A histidine on the face of a helix lies at the heart of the site considered here, with an isoleucine one turn away and a strand and short loop alongside. The target is the protein component of ribonuclease P from an unclassified member of the Armatimonadota, and the binder is a nanobody. All structures are computed, and the effect of each mutation is inferred from the modelled interface rather than measured.

The target sequence is: MKGPSKRRFDEIYNQGRRFRGDFLTLIVTPGQGLVGIATSKKLGAKPQRNRQKRRIRAMISTQMQPTTQDWVLVVGMKCLRTEYATLRIELTHLIGEANSWVGGSASS

The starting nanobody is: QVQLQESGGGLVQAGGSLRLSCVASGRNANLNLRVWFRQAPGKERKFVAAIAGTLIEYAESVKGRFTISRDNAKNTVHLQMNSLKPEDTAVYYCHSMRASTGDRYWGKGTQVTVSS

Numbering runs sequentially along each chain and follows no antibody scheme. The nanobody's CDR1 meets that histidine, His93; CDR2 covers the target helix around Ile89; and CDR3 reaches from the helix to the target's Phe19, Arg20, Gly21 and Asp22. Each trial makes one mutation in the template, meaning the best design so far, and is compared with it.

The first trial puts glutamate in place of the binder's Leu33, a CDR1 residue that rests against the target's His93. Predicted affinity decreases sharply. The model finds no reliable pose, so the new contacts are unknown, but a carboxylate is probably a poor substitute for a nonpolar surface against the ring.

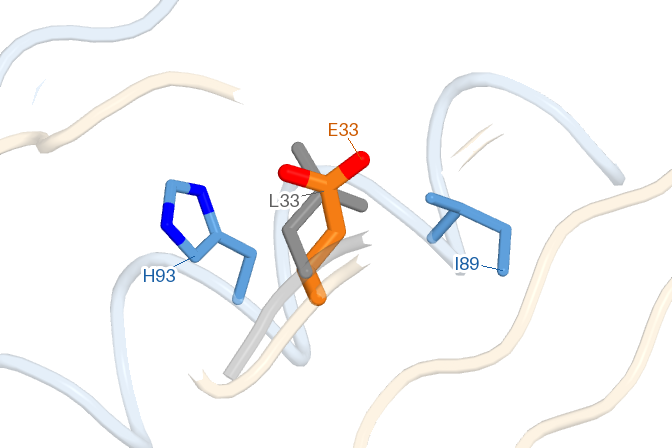
Glutamate in place of Leu33, laid onto the template's pose near target Ile89 and His93, with the old side chain gray, the new one orange and target residues blue. The close-ups each come from a single predicted structure, whose polar contacts are dashed; a bond that most other predictions lack is treated as absent in the text.

Next comes arginine in place of Ser100 in CDR3. The serine lies against the target's Phe19, and its backbone hydrogen-bonds to the target's Glu97. This variant is predicted to bind far worse and cannot be placed with confidence. Although arginine could in principle pair with the glutamate, its bulk, or repulsion from the target's nearby Arg17 and Arg18, may outweigh that.

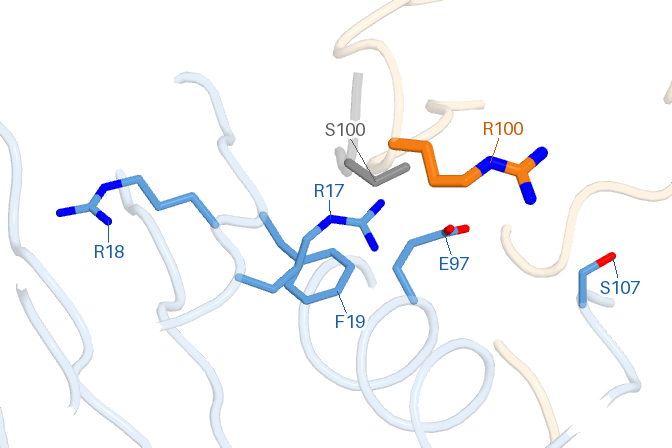
Arginine in place of Ser100, with target Arg17, Arg18, Phe19, Glu97 and Ser107.

Valine in place of the binder's Leu33 again alters the contact with the target's His93. The mutation is expected to reduce affinity greatly, and the pose becomes uncertain. Nonpolar character alone seems insufficient: valine is shorter than leucine and branches closer to the backbone.

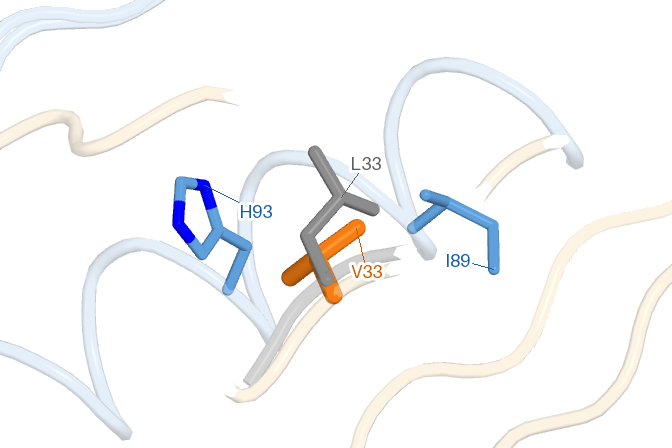
Valine in place of Leu33, laid onto the template's pose near target Ile89 and His93.

The fourth trial has asparagine in place of Ala99 in CDR3. The alanine touches the target's Phe19, while its backbone hydrogen-bonds to the target's Arg20 backbone and to Glu97. A large decrease in predicted affinity follows. No dependable pose emerges; with the main chain held so near the target, there may be little room for an amide side chain.

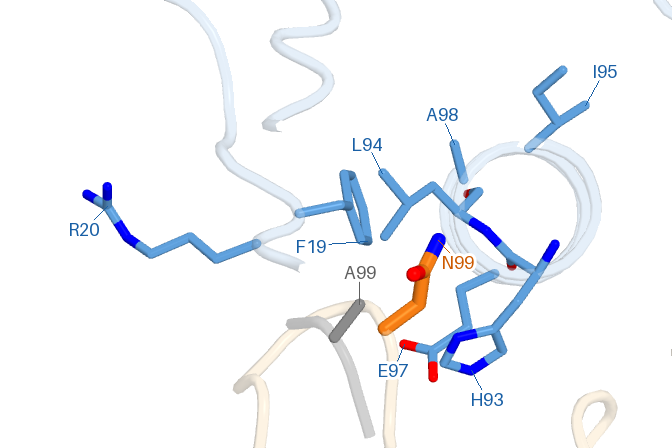
Asparagine in place of Ala99, laid onto the template's pose among target residues including Phe19, Arg20, Leu94 and Glu97.

Valine in place of Thr101 alters a CDR3 residue that has no lasting contact with the target. Predicted affinity increases greatly, and the variant becomes the template. The valine makes no steady contact either, but the binder's Ala99 now lies against the target's Arg20, and the binder's Arg104 hydrogen-bonds to the backbone of Arg20 and Gly21. Exchanging a hydroxyl for a methyl group may act indirectly, by favoring a loop conformation that fits the site.

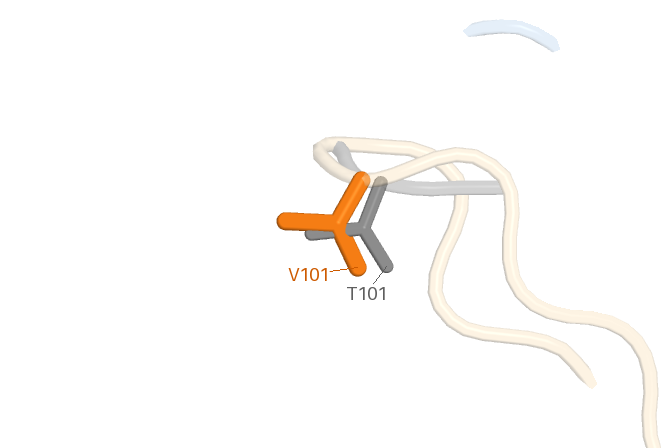
Valine in place of Thr101, with no target residue close enough to be drawn.

The sixth trial puts arginine in place of the binder's Met97, which presses on the target's His93 and hydrogen-bonds to it through the backbone. The design is predicted to bind worse. Arginine keeps the backbone bond and forms a salt bridge with the target's Asp22, but gives up the packing on His93, while the binder's Arg104 loses its hold on Arg20 and Gly21. The new charge pair apparently does not repay those losses.

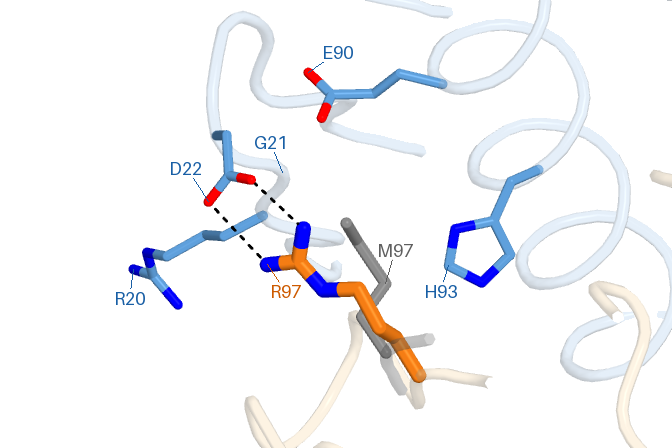
Arginine in place of Met97, with target Arg20, Gly21, Asp22, Glu90 and His93.

Leucine in place of His95, at the base of CDR3, replaces a side chain that hydrogen-bonds to the target's Asp22. This is expected to reduce affinity. The nanobody adopts a different pose, with the leucine against the target's Ile89. Leucine cannot donate a side-chain hydrogen bond, and the histidine's bond may help to orient the binder.

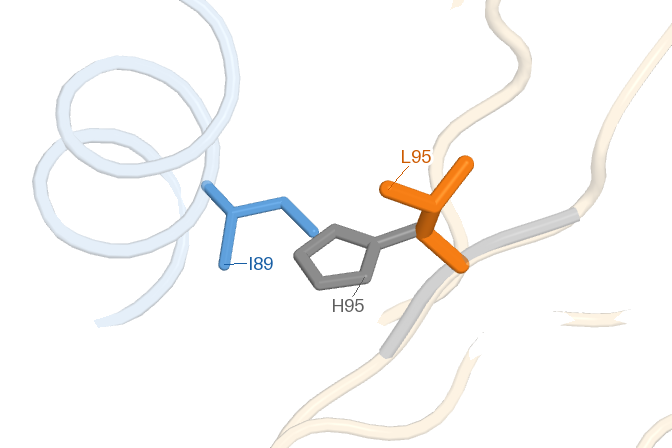
Leucine in place of His95 near target Ile89, with the earlier binder laid onto the new pose.

The eighth trial has tyrosine in place of the binder's Met97, the residue with both packing and a backbone bond to the target's His93. Predicted affinity increases, and the tyrosine is carried forward. It preserves both interactions, also covers the target's Gly21 and Asp22, and hydrogen-bonds to Glu90. Elsewhere, the binder's Asn32 gains contact with His93 and its Glu44 pairs with the target's Arg81. A broad ring tipped with a hydroxyl seems well suited to spanning the gap between helix and loop.

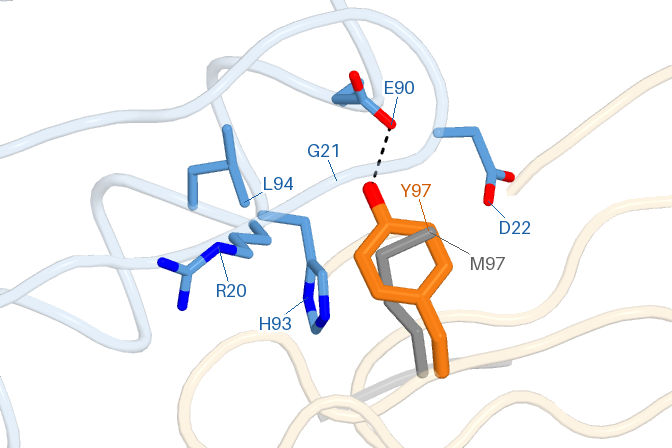
Tyrosine in place of Met97, with target Arg20, Gly21, Asp22, Glu90, His93 and Leu94.

In CDR2, methionine in place of Leu55 changes a side chain lying across the target's Arg88, Ile89 and Thr92. Predicted affinity is essentially unchanged, and the template keeps leucine. Methionine still touches Ile89 and Thr92, though not Arg88, which suggests that either nonpolar chain covers this patch adequately.

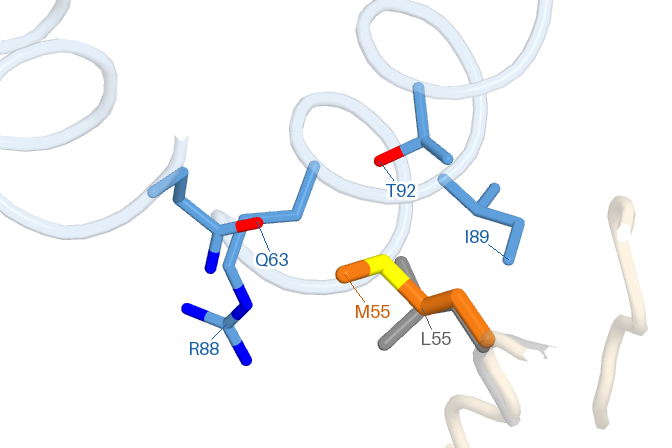
Methionine in place of Leu55, with target Gln63, Arg88, Ile89 and Thr92.

Histidine in place of Arg104 removes a CDR3 side chain that forms a salt bridge with the target's Asp22 and hydrogen-bonds to the backbone of Arg20 and Gly21. The variant is predicted to bind about as well as the template and is not adopted. Histidine only grazes Asp22, and the binder's Asn32 and Glu44 lose their contacts, while its Ala52 gains one with the target's Thr92. The arginine's polar bonds may be worth less than they appear, perhaps because water competes for them.

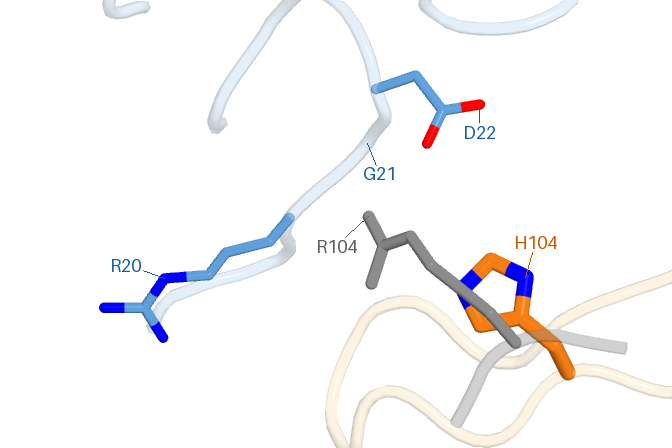
Histidine in place of Arg104, with target Arg20, Gly21 and Asp22.

The eleventh trial puts lysine in place of Arg98, a CDR3 residue that only brushes the target's Glu97. No appreciable change in affinity is predicted, so arginine stays. Lysine keeps the positive charge and the same marginal contact, which probably explains the indifference.

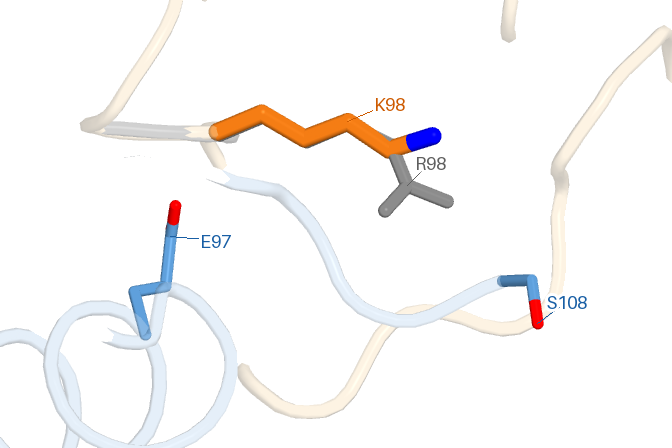
Lysine in place of Arg98, with target Glu97 and Ser108.

Glycine in place of Asn32 strips away a CDR1 side chain that now touches and hydrogen-bonds to the target's His93. Predicted affinity decreases. Glycine scarcely reaches the histidine, although the binder's Ser100 gains a backbone bond to the target's Arg17. Since the asparagine's contacts also vanish in the Arg104 trial without evident cost, added loop flexibility may be the better explanation.

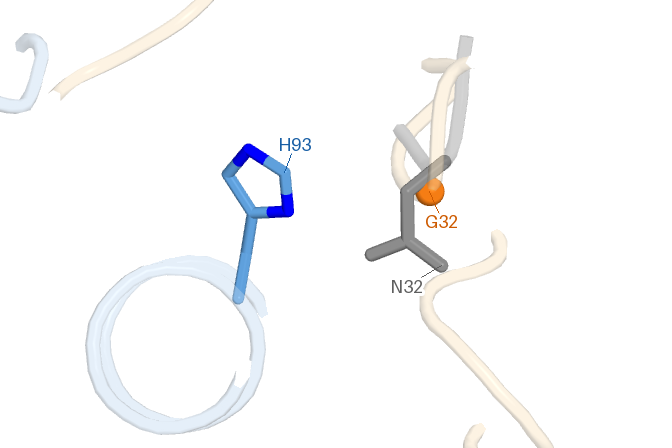
Glycine in place of Asn32, with target His93.

Next is valine in place of the binder's Tyr97, which links the target's Gly21 and Asp22 to Glu90 and His93. The mutation is expected to reduce affinity severely, and the model no longer settles on a pose. Valine is presumably too short to supply the packing that methionine and tyrosine provide.

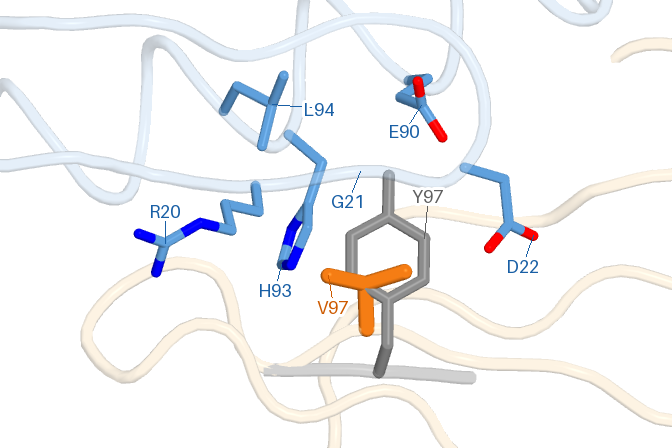
Valine in place of Tyr97, with target Arg20, Gly21, Asp22, Glu90, His93 and Leu94.

The fourteenth trial has aspartate in place of the binder's Ala99, which sits against the target's Phe19 and Arg20 and makes backbone bonds to Arg20 and Glu97. This design is predicted to bind much worse. Aspartate makes only glancing contact with Arg20 and Glu97; the binder's Ser100 loses its backbone bond to Glu97, and Asn32 leaves His93. Crowding is a likely cause, compounded by a negative charge beside the glutamate.

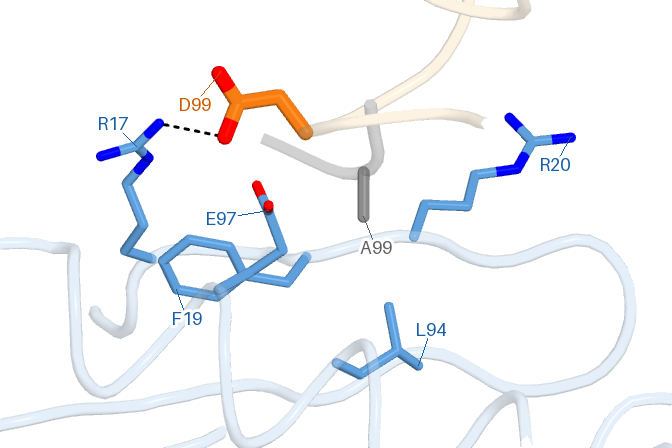
Aspartate in place of Ala99, with target Arg17, Phe19, Arg20, Leu94 and Glu97.

Valine in place of the binder's Leu33, which still rests on the target's His93, is now tried in the template carrying Tyr97 and Val101. Predicted affinity decreases steeply. This time valine is modelled in contact with His93, so the contacts alone do not explain the loss. Leucine's shape may matter for a close fit or for supporting the neighboring loops.

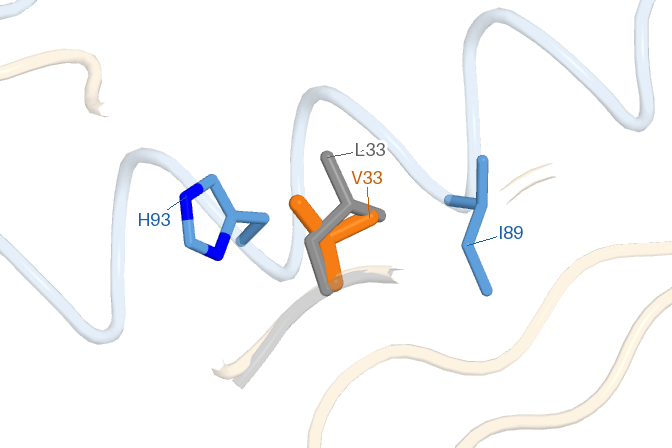
Valine in place of Leu33, with target Ile89 and His93.

Serine in place of the binder's Ala99 adds a hydroxyl to the residue beside the target's Phe19, Arg20 and Glu97. It is expected to reduce affinity, though less drastically than asparagine or aspartate. Serine keeps the packing and makes its own hydrogen bond to Glu97, but the backbone pairing with Arg20 disappears, as does a bond from the binder's Ser100 to Glu97. The hydroxyl seems to compete with its neighbor, and even this small addition may disturb a tight fit.

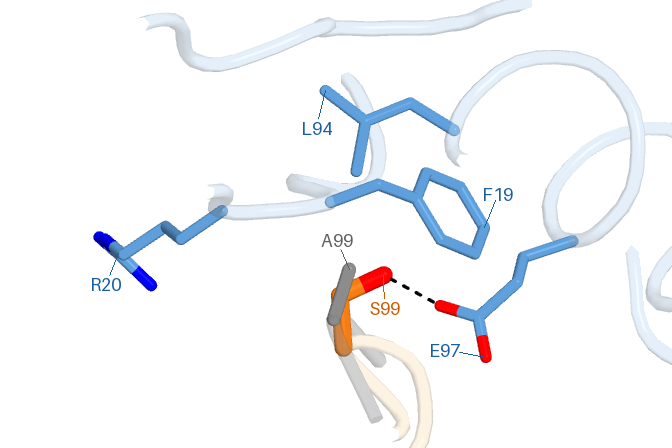
Serine in place of Ala99, with target Phe19, Arg20, Leu94 and Glu97.

The seventeenth trial puts valine in place of Ala52, a CDR2 residue touching the target's Ile89 and His93. The variant is predicted to bind better and becomes the template. Valine keeps those contacts and also reaches Thr92, probably filling spare space against the helix. The binder's Ser100 gains a backbone bond to the target's Arg17, while Asn32 lets go of His93 and Ala99 loses its backbone pairing with Arg20, so neither of those interactions appears essential.

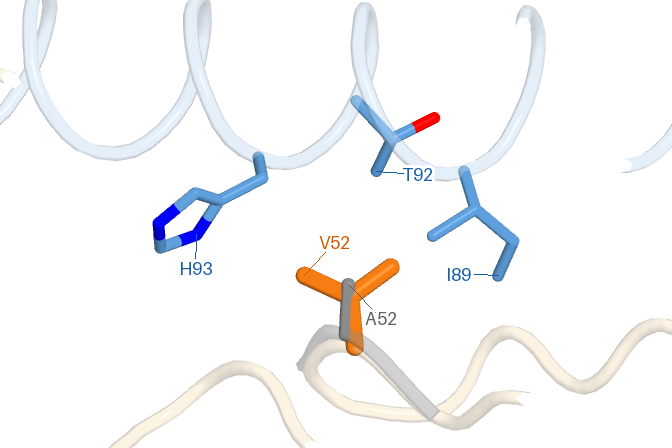
Valine in place of Ala52, with target Ile89, Thr92 and His93.

Isoleucine in place of Ala50 enlarges another CDR2 residue that touches the target's Ile89. Predicted affinity decreases by a wide margin. No trustworthy pose is found, so the cause is uncertain, but alanine may already fill the available space, leaving isoleucine to push the helix away.

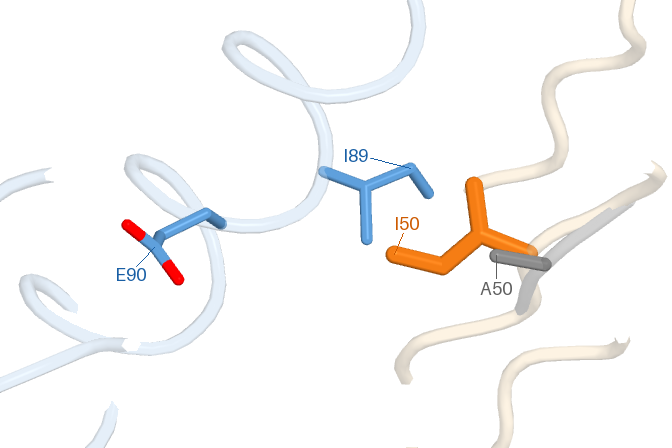
Isoleucine in place of Ala50, laid onto the template's pose near target Ile89 and Glu90.

Isoleucine in place of the binder's Ala99 changes the residue that lies against the target's Phe19 and Arg20 and bonds to Glu97 through its backbone. The result is predicted to bind far worse. Isoleucine retains these contacts and adds packing on the target's Leu94 and Glu97, yet the binder's Ser100 loses Arg17, Phe19 and one of its bonds to Glu97. Extra bulk apparently displaces the neighbor, which fits a size limit at position 99 for polar and nonpolar residues alike.

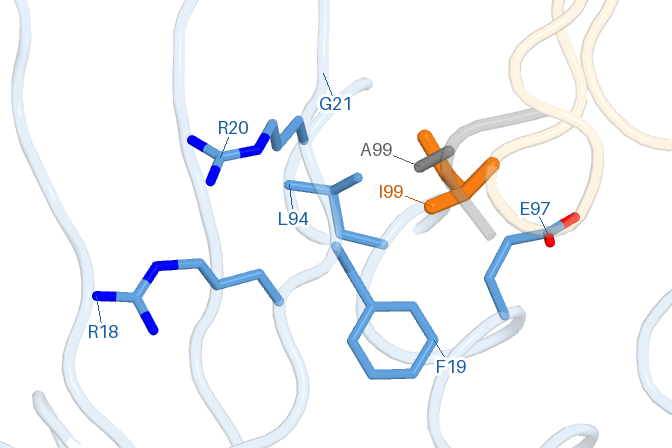
Isoleucine in place of Ala99, with target Arg18, Phe19, Arg20, Gly21, Leu94 and Glu97.

The best design overall has valine in place of Ala52, tyrosine in place of Met97 and valine in place of Thr101. It is predicted to bind far better than the starting nanobody, and its interface is modelled with confidence.

Its sequence is: QVQLQESGGGLVQAGGSLRLSCVASGRNANLNLRVWFRQAPGKERKFVAAIVGTLIEYAESVKGRFTISRDNAKNTVHLQMNSLKPEDTAVYYCHSYRASVGDRYWGKGTQVTVSS

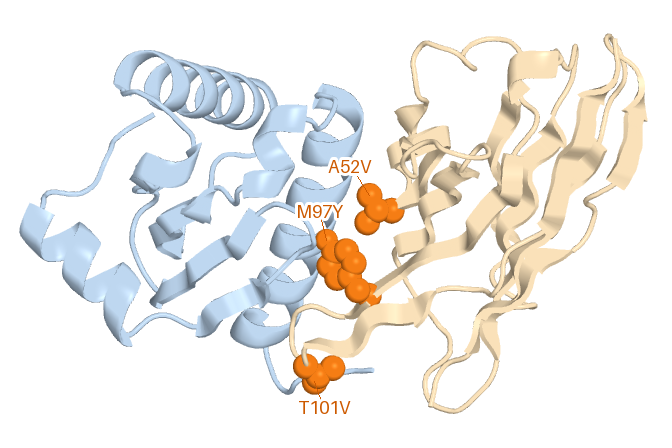
The final complex, with the target pale blue, the binder pale orange and the side chains that differ from the start as orange spheres.

For this target, the predictions favor closely fitted, mainly nonpolar cover over Ile89, Thr92 and His93. On the binder, that means leucine at 33, alanine at 50, valine at 52 and leucine or methionine at 55. In CDR3 they favor histidine at 95 to bond with the target's Asp22, and tyrosine at 97 to join that loop to the target's Glu90 and His93. Small residues, alanine at 99 and serine at 100, let the binder's backbone approach the target's strand and Glu97, while valine at 101 seems to help without steady contact. Binder positions 98 and 104 tolerate the substitutions tried. The changes to avoid are added bulk at 50, 99 or 100, shorter side chains at 32, 33 or 97, and charge introduced at 33, 97, 99 or 100, even where an opposite charge lies nearby on the target.